# Mutating an antibody Fv against a HicB family protein

Target, a bacterial HicB family protein: MSFTAVYEPAAEGGFTCWVEEIPAAISEGDTIEEAESNLMNALKLVLECQRELSDQTRSPASLKRSLELAAA

Starting Fv, with its heavy chain (HC) and light chain (LC) each numbered sequentially: VH: DVQLVESGGGLVQPGGSRKLSCAASGFTFRTHFMHWVRQAPEKGLEWVAYIENFDNDEYYADTVKGRFTISRDNPKNTLFLQMTSLRSEDTAMYYCARMDQFGVVFKRSREVWGAGTTVTVSS VL: DIQLTQSPASLAVSLGQRVTISCRASESVTLLDHNYLQWYQQKPGQPPKLLIYAASNLASGVPARFSGSGSGTDFSLNIHPVEEDDIAMYFCQQDTFFTITFGGGTKLEIK

Structure prediction before any mutation:
């Protein structure tokens, strides 16, 4: 499973970009290559913030298990 | 030529309602998080709310949850703050801002703030 | 929400001196070696201006006499040498977990 990056030219120059599936992951760059590199970093940070927040707010009684999406 | 212009402030009675607007220009509004930040007279800054790009999630400070609603009209490049059940402690200058989110590595900051609009809650 | 405590609340220094402003967070604002802490300057009658992002990076156009440091829960803004243009309020700000808080502010004056 992969994510979809969307890039738009910015009025201020360069590109604004975001992950279509996780729009809170946003970034920018002067070129698409730079914007993509920055966006990958932004996505990692957003996902890790979500994971850490979940760890902090989870009930002591809750159970945690990994889910992996396998090729069919 | 990026600009944010707030409007809709004024005097309102306790318990009253007021809707603030922020007109954005010079950038693609719909792809950015937008914020309201307030500052009471002679006091520090207090973040109020932000709304994610497009029309995704909204986040609120505990002090305004249940009373204030942030929203956006992307075709009209306009951000809103609907305030209800106003209290004297809501008296402040309200700023509209485009702020960088999550400290993501940027080549340069593109934060933009408006000049603010004042809401005074007084009987 | 993560609380930010600034110290001192105010100070007055002579031109050319060094100023250090402290910001302490109630819980860590560092995740994956990224510091979710910013510093803002606000001059009278103006909206705030970003000075430092991610604890130590100067925003565009900010003079090198400003610097930031720290990680985890303890952060500092340093100004050296202090100039007259630096008369302002200074705020730390964090955005670690989808909500934002500001410190109480530090007023800098020149004596």
């Amino acid at each position: 499973m992969s994510f979809t990056a969307v890039y738009e030219p910015a009025a201020e120059g360069g590109f604004t970009c975001w992950v279509e599936e996780i729009p809170a992951a946003i970034s920018e760059g002067d070129t698409i290559e730079e914007a993509e590199s920055n966006l990958m970093n932004a996505l990692k940070l957003v996902l890790e913030c979500q994971r850490e927040l979940s760890d902090q707010t989870r009930s002591p009684a809750s159970l945690k298990r990994s889910l992996e999406l396998a090729a069919a | 030529d990026v600009q944010l212009v707030e409007s809709g402030g004024g005097l309102v009675q306790p318990g009253g309602s007021r809707k603030l607007s922020c007109a954005a220009s010079g950038f693609t509004f719909r792809t950015h998080f937008m914020h309201w930040v307030r500052q009471a007279p002679e006091k520090g800054l207090e973040w109020v709310a932000y709304i994610e790009n497009f029309d995704n999630d909204e986040y609120y400070a505990d002090t305004v949850k249940g009373r204030f609603t942030i929203s956006r009209d992307n075709p009209k490049n306009t951000l809103f703050l609907q305030m209800t059940s106003l209290r004297s402690e809501d008296t402040a200058m309200y700023y509209c801002a485009r702020m960088d989110q999550f400290g993501v590595v940027f080549k340069r900051s593109r934060e933009v703030w408006g000049a603010g609009t004042t809401v005074t809650v007084s009987s | 929400d993560i609380q930010l405590t600034q110290s001192p609340a105010s100070l007055a220094v002579s031109l050319g001196q060094r100023v250090t402003i402290s910001c302490r967070a109630s819980e860590s604002v560092t995740l994956l070696d990224h510091n979710y802490l910013q510093w803002y300057q606000q001059k009278p009658g103006q909206p705030p201006k970003l000075l430092i992002y991610a604890a130590s990076n100067l925003a565009s156009g900010v003079p090198a006499r400003f610097s930031g440091s720290g990680s985890g829960t303890d952060f500092s803004l340093n100004i050296h040498p202090v100039e007259e243009d630096d008369i302002a309020m200074y705020f730390c700000q964090q955005d670690t977990f989808f909500t934002i808080t500001f410190g109480g502010g530090t007023k800098l004056e020149i004596k």

All structures and outcomes here are computed predictions, and no affinity has been measured.

## The target's strands and nearby loops

What does HC F54R/R110I with LC F97D do to the starting design, our first parent?

Prediction: The mutant underperforms badly in silico. In the parent, HC Phe54 meets target Trp18, HC Arg110 forms a salt bridge with target Glu28, and LC Phe97 lies against target Glu52, Leu53 and Gln56. The mutant cannot be placed reliably, and no single mutation can be blamed.

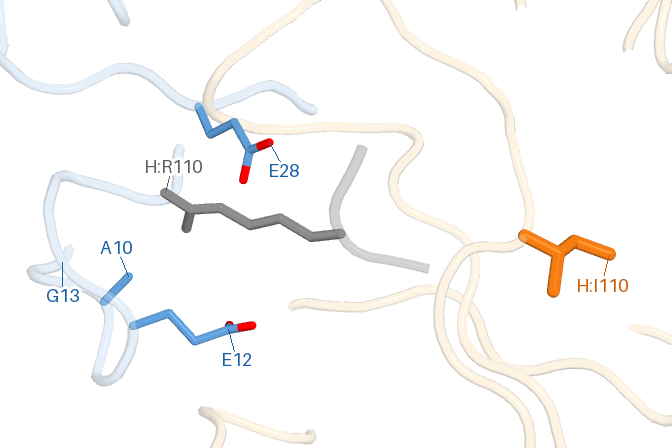
HC R110I overlaid on the parent's pose, with the old side chain gray, the new one orange and target Ala10, Glu12, Gly13 and Glu28 blue. The close-ups each come from a single predicted structure, whose polar contacts are dashed; the discussion ignores those that don't recur across predictions.

What happens with HC T31I alone?

Prediction: It roughly matches the parent. Threonine touches target Trp18, while the larger, nonpolar isoleucine also reaches target Thr16 and Ile26. The wider contact brings no clear benefit.

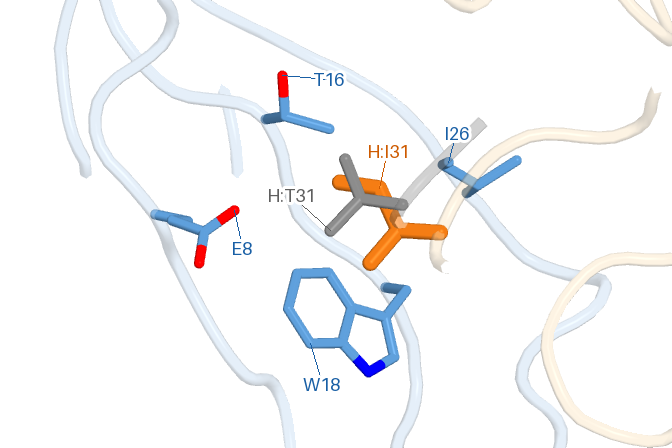
HC T31I beside target Thr16, Trp18 and Ile26.

How does HC F33Y/N53D compare?

Prediction: This pair underperforms. HC Tyr33 gains a hydrogen bond to the target Ala24 backbone, but HC Asp53 loses asparagine's bond to the target Pro23 backbone and touches target Ile26 instead. Aspartate's side chain normally cannot donate a hydrogen bond, which may contribute.

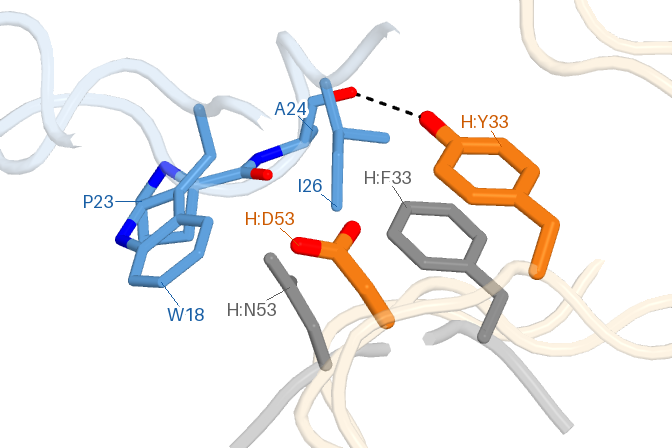
HC F33Y/N53D near target Pro23, Ala24 and Ile26.

## The heavy-chain loops

What if HC T31I is combined with HC D100N?

Prediction: The mutant outperforms in silico and becomes the parent. HC Ile31 contacts target Thr16 and Trp18, and HC Thr28 gains a hydrogen bond to target Glu8. Since T31I alone was neutral, D100N appears to make the difference, alone or in combination. Neither residue at HC 100 steadily touches the target, but shedding a negative charge may suit this acidic surface.

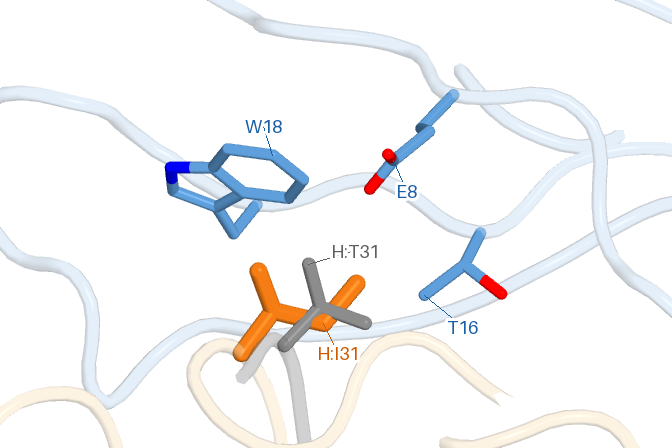
HC T31I with target Glu8, Thr16 and Trp18.

How does HC R98Q/F106I/S109H fare?

Prediction: It underperforms the parent. Neutral HC Gln98 gives up arginine's salt bridge to target Glu12, and the HC Thr28 hydrogen bond disappears. HC 106 loses a faint contact with target Glu28, while HC 109 keeps one. The lost bridge is a plausible cause, though it is not tested alone.

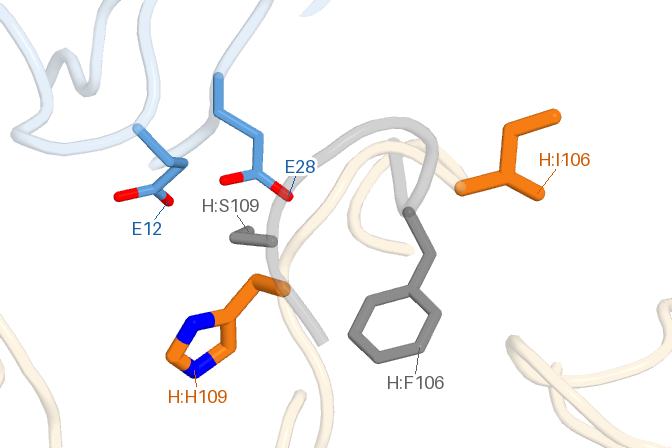
HC F106I/S109H near target Glu12 and Glu28.

What is the effect of HC E52W, in CDR2?

Prediction: Tryptophan underperforms in silico. Glutamate only grazes target Ala24, whereas the indole rests against it, and HC Ser109 gains a backbone hydrogen bond to target Glu28. These added contacts do not explain the decline.

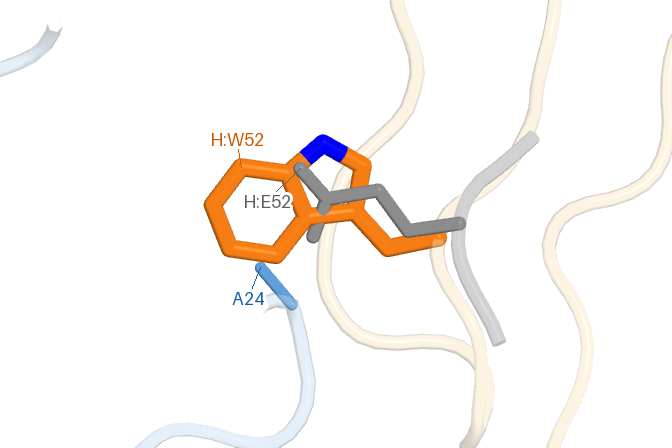
HC E52W beside target Ala24.

## The target's helix and the surrounding contacts

Consider HC R30L with LC L31N/F98W. What follows?

Prediction: Together they underperform. HC 30 loses a faint contact with target Glu8. LC Leu31 lies along target Glu48, Cys49 and Glu52, but polar asparagine only brushes target Leu45 and Glu48. LC Trp98 keeps target Gln50 and Leu53 and adds Cys49. Poorer helix coverage at LC 31 may outweigh that addition.

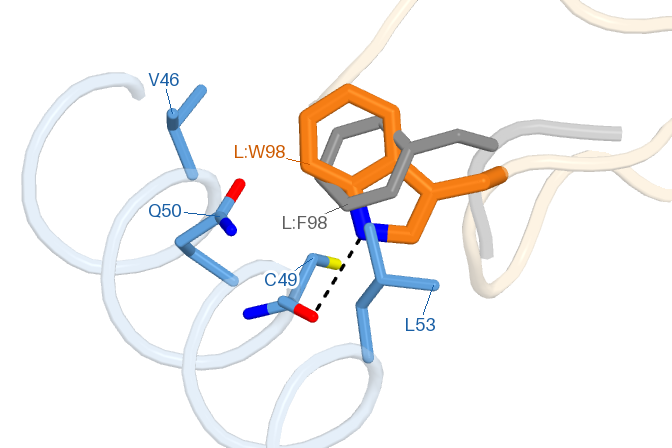
LC F98W among target Val46, Cys49, Gln50 and Leu53.

What comes of HC D57T/F102I with LC F97L?

Prediction: This mutant outperforms in silico, and all three mutations carry forward. HC Ile102 trades phenylalanine's firmer contact with target Val46 and Cys49 for light touches across that area. LC Leu97 keeps target Glu52, gains Cys49 and leaves Leu53 and Gln56. HC 57 has no steady contact either way. A better aliphatic fit or reduced negative charge could be responsible.

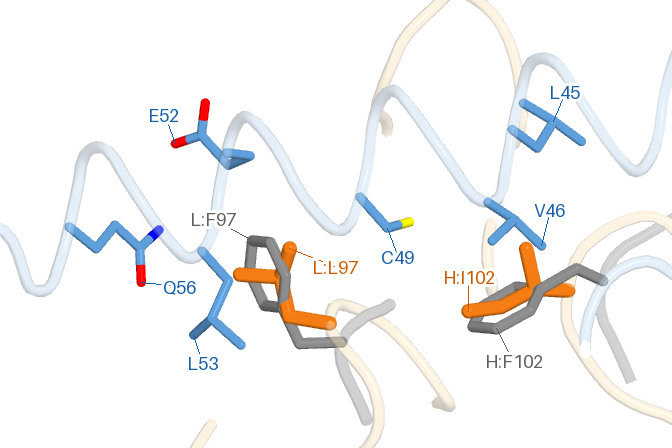
HC F102I and LC F97L near target Val46, Cys49, Glu52 and Leu53.

Where does HC I31T/F54L with LC Y36F land?

Prediction: It is level with the parent. HC Thr31 releases target Thr16 and HC Leu54 releases target Pro23, but both keep target Trp18. HC Asn53 loses its hydrogen bond, while LC Phe36 adds target Leu45 and LC Glu27 bonds to target Gln56. Gains and losses may cancel.

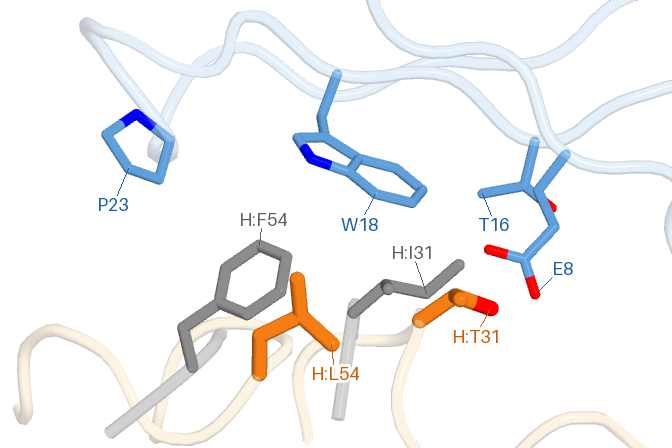
HC I31T/F54L beside target Thr16, Trp18 and Pro23.

What does LC T96Y change?

Prediction: Tyrosine outperforms in silico and joins the parent. Threonine has no steady target contact, whereas the longer ring just reaches target Glu52 and Gln56. Elsewhere, HC Arg110 regains its salt bridge to target Glu28 and its hydrogen bond to the target Gly13 backbone. The benefit may therefore be partly indirect.

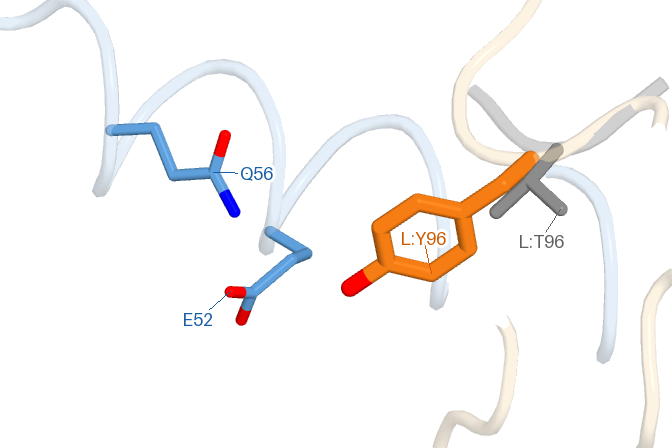
LC T96Y near target Glu52 and Gln56.

## The CDR3 loops and their neighbours

How does HC E52S/F106G with LC Y36F perform?

Prediction: There is little change. HC Ser52 loses a slight contact with target Ala24, and HC Gly106 gives up the ring that covered target Ser27 and Glu28. LC Phe36 still meets target Cys49, suggesting that tyrosine's hydroxyl is dispensable.

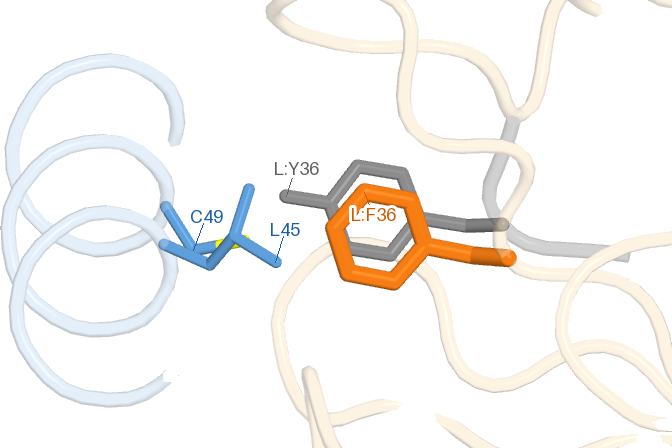
LC Y36F beside target Leu45 and Cys49.

What about HC S109D?

Prediction: It ties with the parent. Serine only skims target Glu28, and aspartate makes no steady contact. The added negative charge may be tolerated because it does not engage the target.

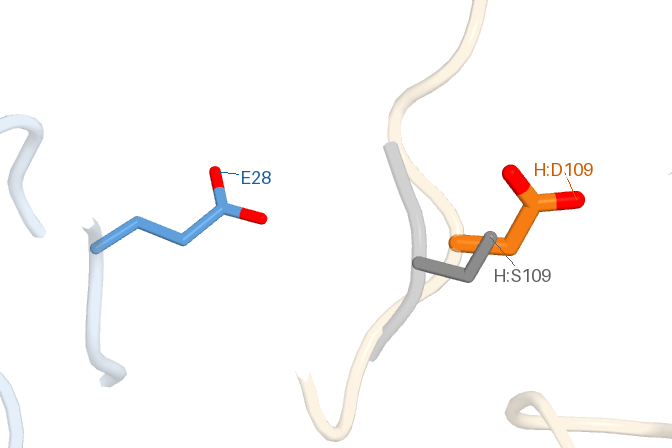
HC S109D near target Glu28.

What results from LC F98L?

Prediction: Leucine underperforms in silico. Phenylalanine spans target Cys49, Gln50 and Leu53, but leucine keeps only Leu53. HC Arg110 also loses several contacts. A broad ring seems to cover this helical patch better than a smaller aliphatic group.

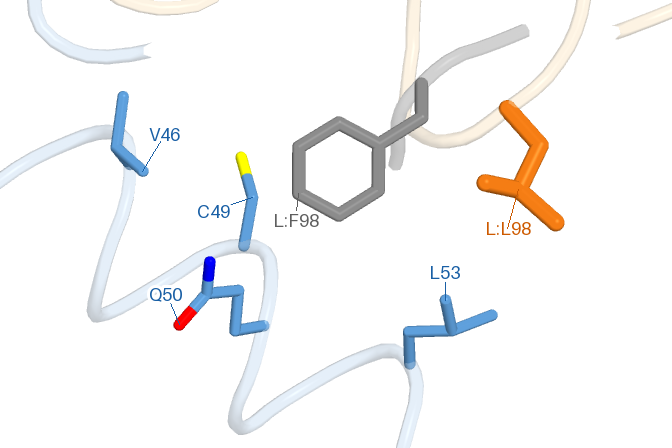
LC F98L with target Cys49, Gln50 and Leu53.

How does HC F106N compare with the parent?

Prediction: The two are comparable. Phenylalanine lies across target Ser27 and Glu28, while asparagine keeps Glu28 and hydrogen-bonds to its backbone. HC Arg110 loses its salt bridge there, so that bridge alone does not appear decisive.

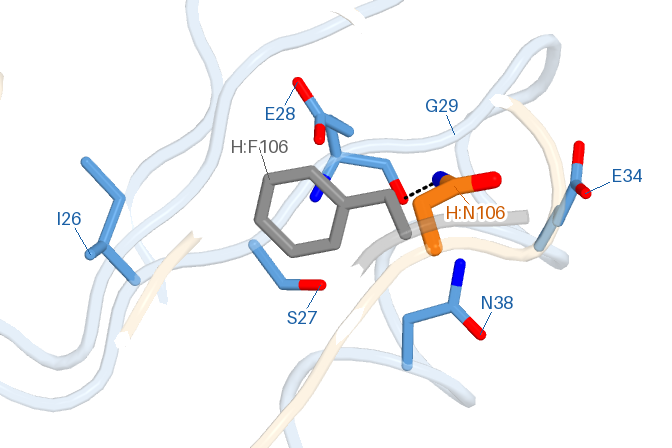
HC F106N near target Ser27, Glu28 and Gly29.

## Across the helix and strands

What happens with HC E52Y and LC L32K?

Prediction: The mutant keeps pace with the parent. HC Tyr52 contacts target Ala24 more fully than glutamate does. LC Lys32 touches target Glu48, as leucine does, but forms no salt bridge despite its complementary charge.

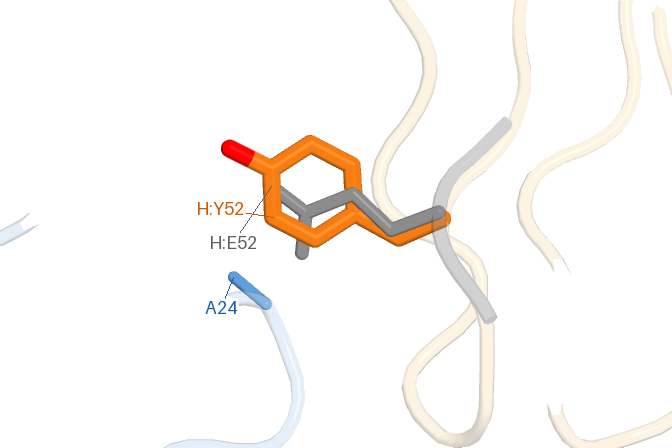
HC E52Y beside target Ala24.

How does LC L31F/L97I fare?

Prediction: It underperforms in silico. LC Phe31 retains leucine's partners, target Glu48, Cys49 and Glu52, while LC Ile97 exchanges target Cys49 for Leu53. HC Phe106, Arg108 and Arg110 each lose some contact, so altered shapes at the helix may disturb the fit elsewhere.

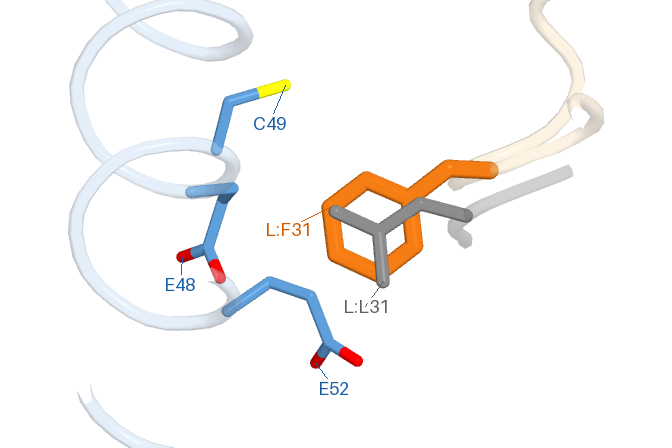
LC L31F against target Glu48, Cys49 and Glu52.

What does HC I31N/F106G/R110L do?

Prediction: This combination underperforms by a wide margin. The pose shifts, and HC Asn31 leaves target Thr16 and Trp18 for Ile26. HC Gly106 and Leu110 have no steady contacts, so arginine's links to target Glu12, Gly13 and Glu28 vanish. F106G was tolerated in another combination, and both mutants lacking HC Arg110 fall sharply, which points to the arginine without isolating it.

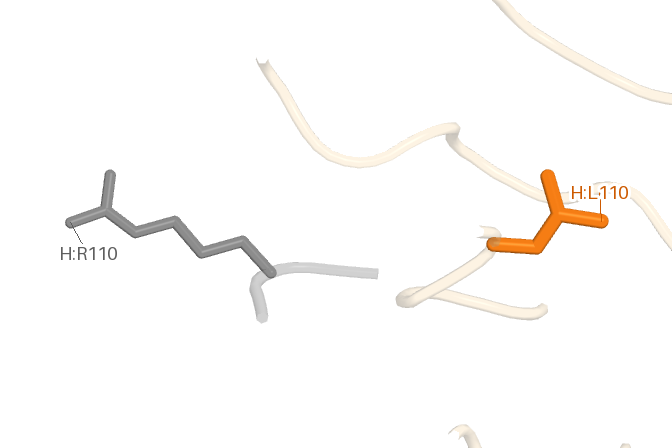
HC R110L, with the parent overlaid on the new pose and no target residue close enough to draw.

What is the outcome of HC F106Y/S109L with LC Y36F?

Prediction: It is about even with the parent. HC Tyr106 leaves target Ser27 and only brushes Glu28, while HC Leu109 moves against that glutamate and forms a backbone hydrogen bond. LC Phe36 keeps target Cys49. Contact seems redistributed without net gain.

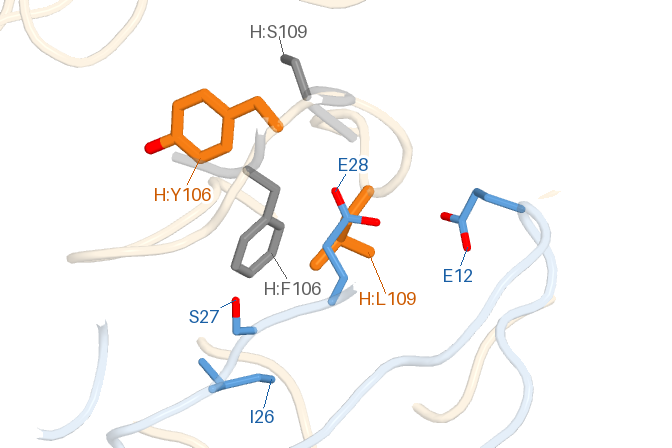
HC F106Y/S109L near target Ser27 and Glu28.

## What the target wants

The best design carries HC T31I/D57T/D100N/F102I and LC T96Y/F97L. It far outperforms the start in silico, and its interface is modelled with confidence.

Its sequence is: VH: DVQLVESGGGLVQPGGSRKLSCAASGFTFRIHFMHWVRQAPEKGLEWVAYIENFDNTEYYADTVKGRFTISRDNPKNTLFLQMTSLRSEDTAMYYCARMNQIGVVFKRSREVWGAGTTVTVSS VL: DIQLTQSPASLAVSLGQRVTISCRASESVTLLDHNYLQWYQQKPGQPPKLLIYAASNLASGVPARFSGSGSGTDFSLNIHPVEEDDIAMYFCQQDYLFTITFGGGTKLEIK

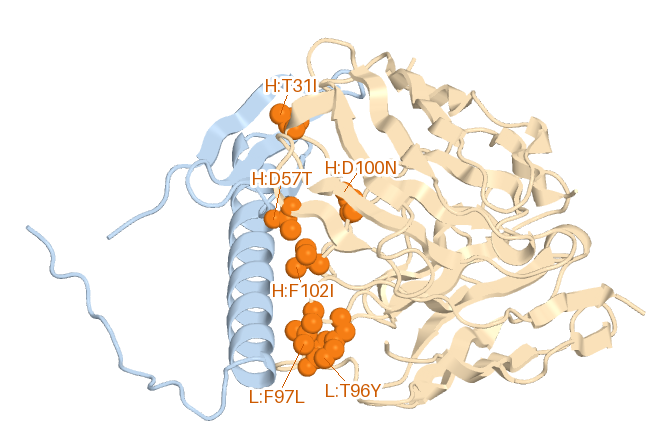
The final complex, with the target pale blue, the binder pale orange and side chains that differ from the start as orange spheres.

Against the target's acidic strands and loops, the predictions favor arginines: HC Arg110 at target Glu28 and Gly13, and HC Arg98 at target Glu12. HC Arg108 also pairs with target Asp30, though it was never varied. Neutral residues at HC 57 and 100 accompany gains without steady contact.

Along the helix, they favor nonpolar side chains of suitable shape: LC Leu31, LC Leu97 and HC Ile102 around target Cys49, LC Phe98 reaching target Leu53, and LC Tyr96 at the rim. Target Trp18 accepts nonpolar partners at HC 31 and 54, while HC 106, HC 109 and LC 36 appear permissive.

The predictions argue against leucine at LC 98 and tryptophan at HC 52. Less directly, they discourage removing HC Arg110 or Arg98, or placing polar residues at LC 31 or 97. Extra contact alone does not reliably improve a design.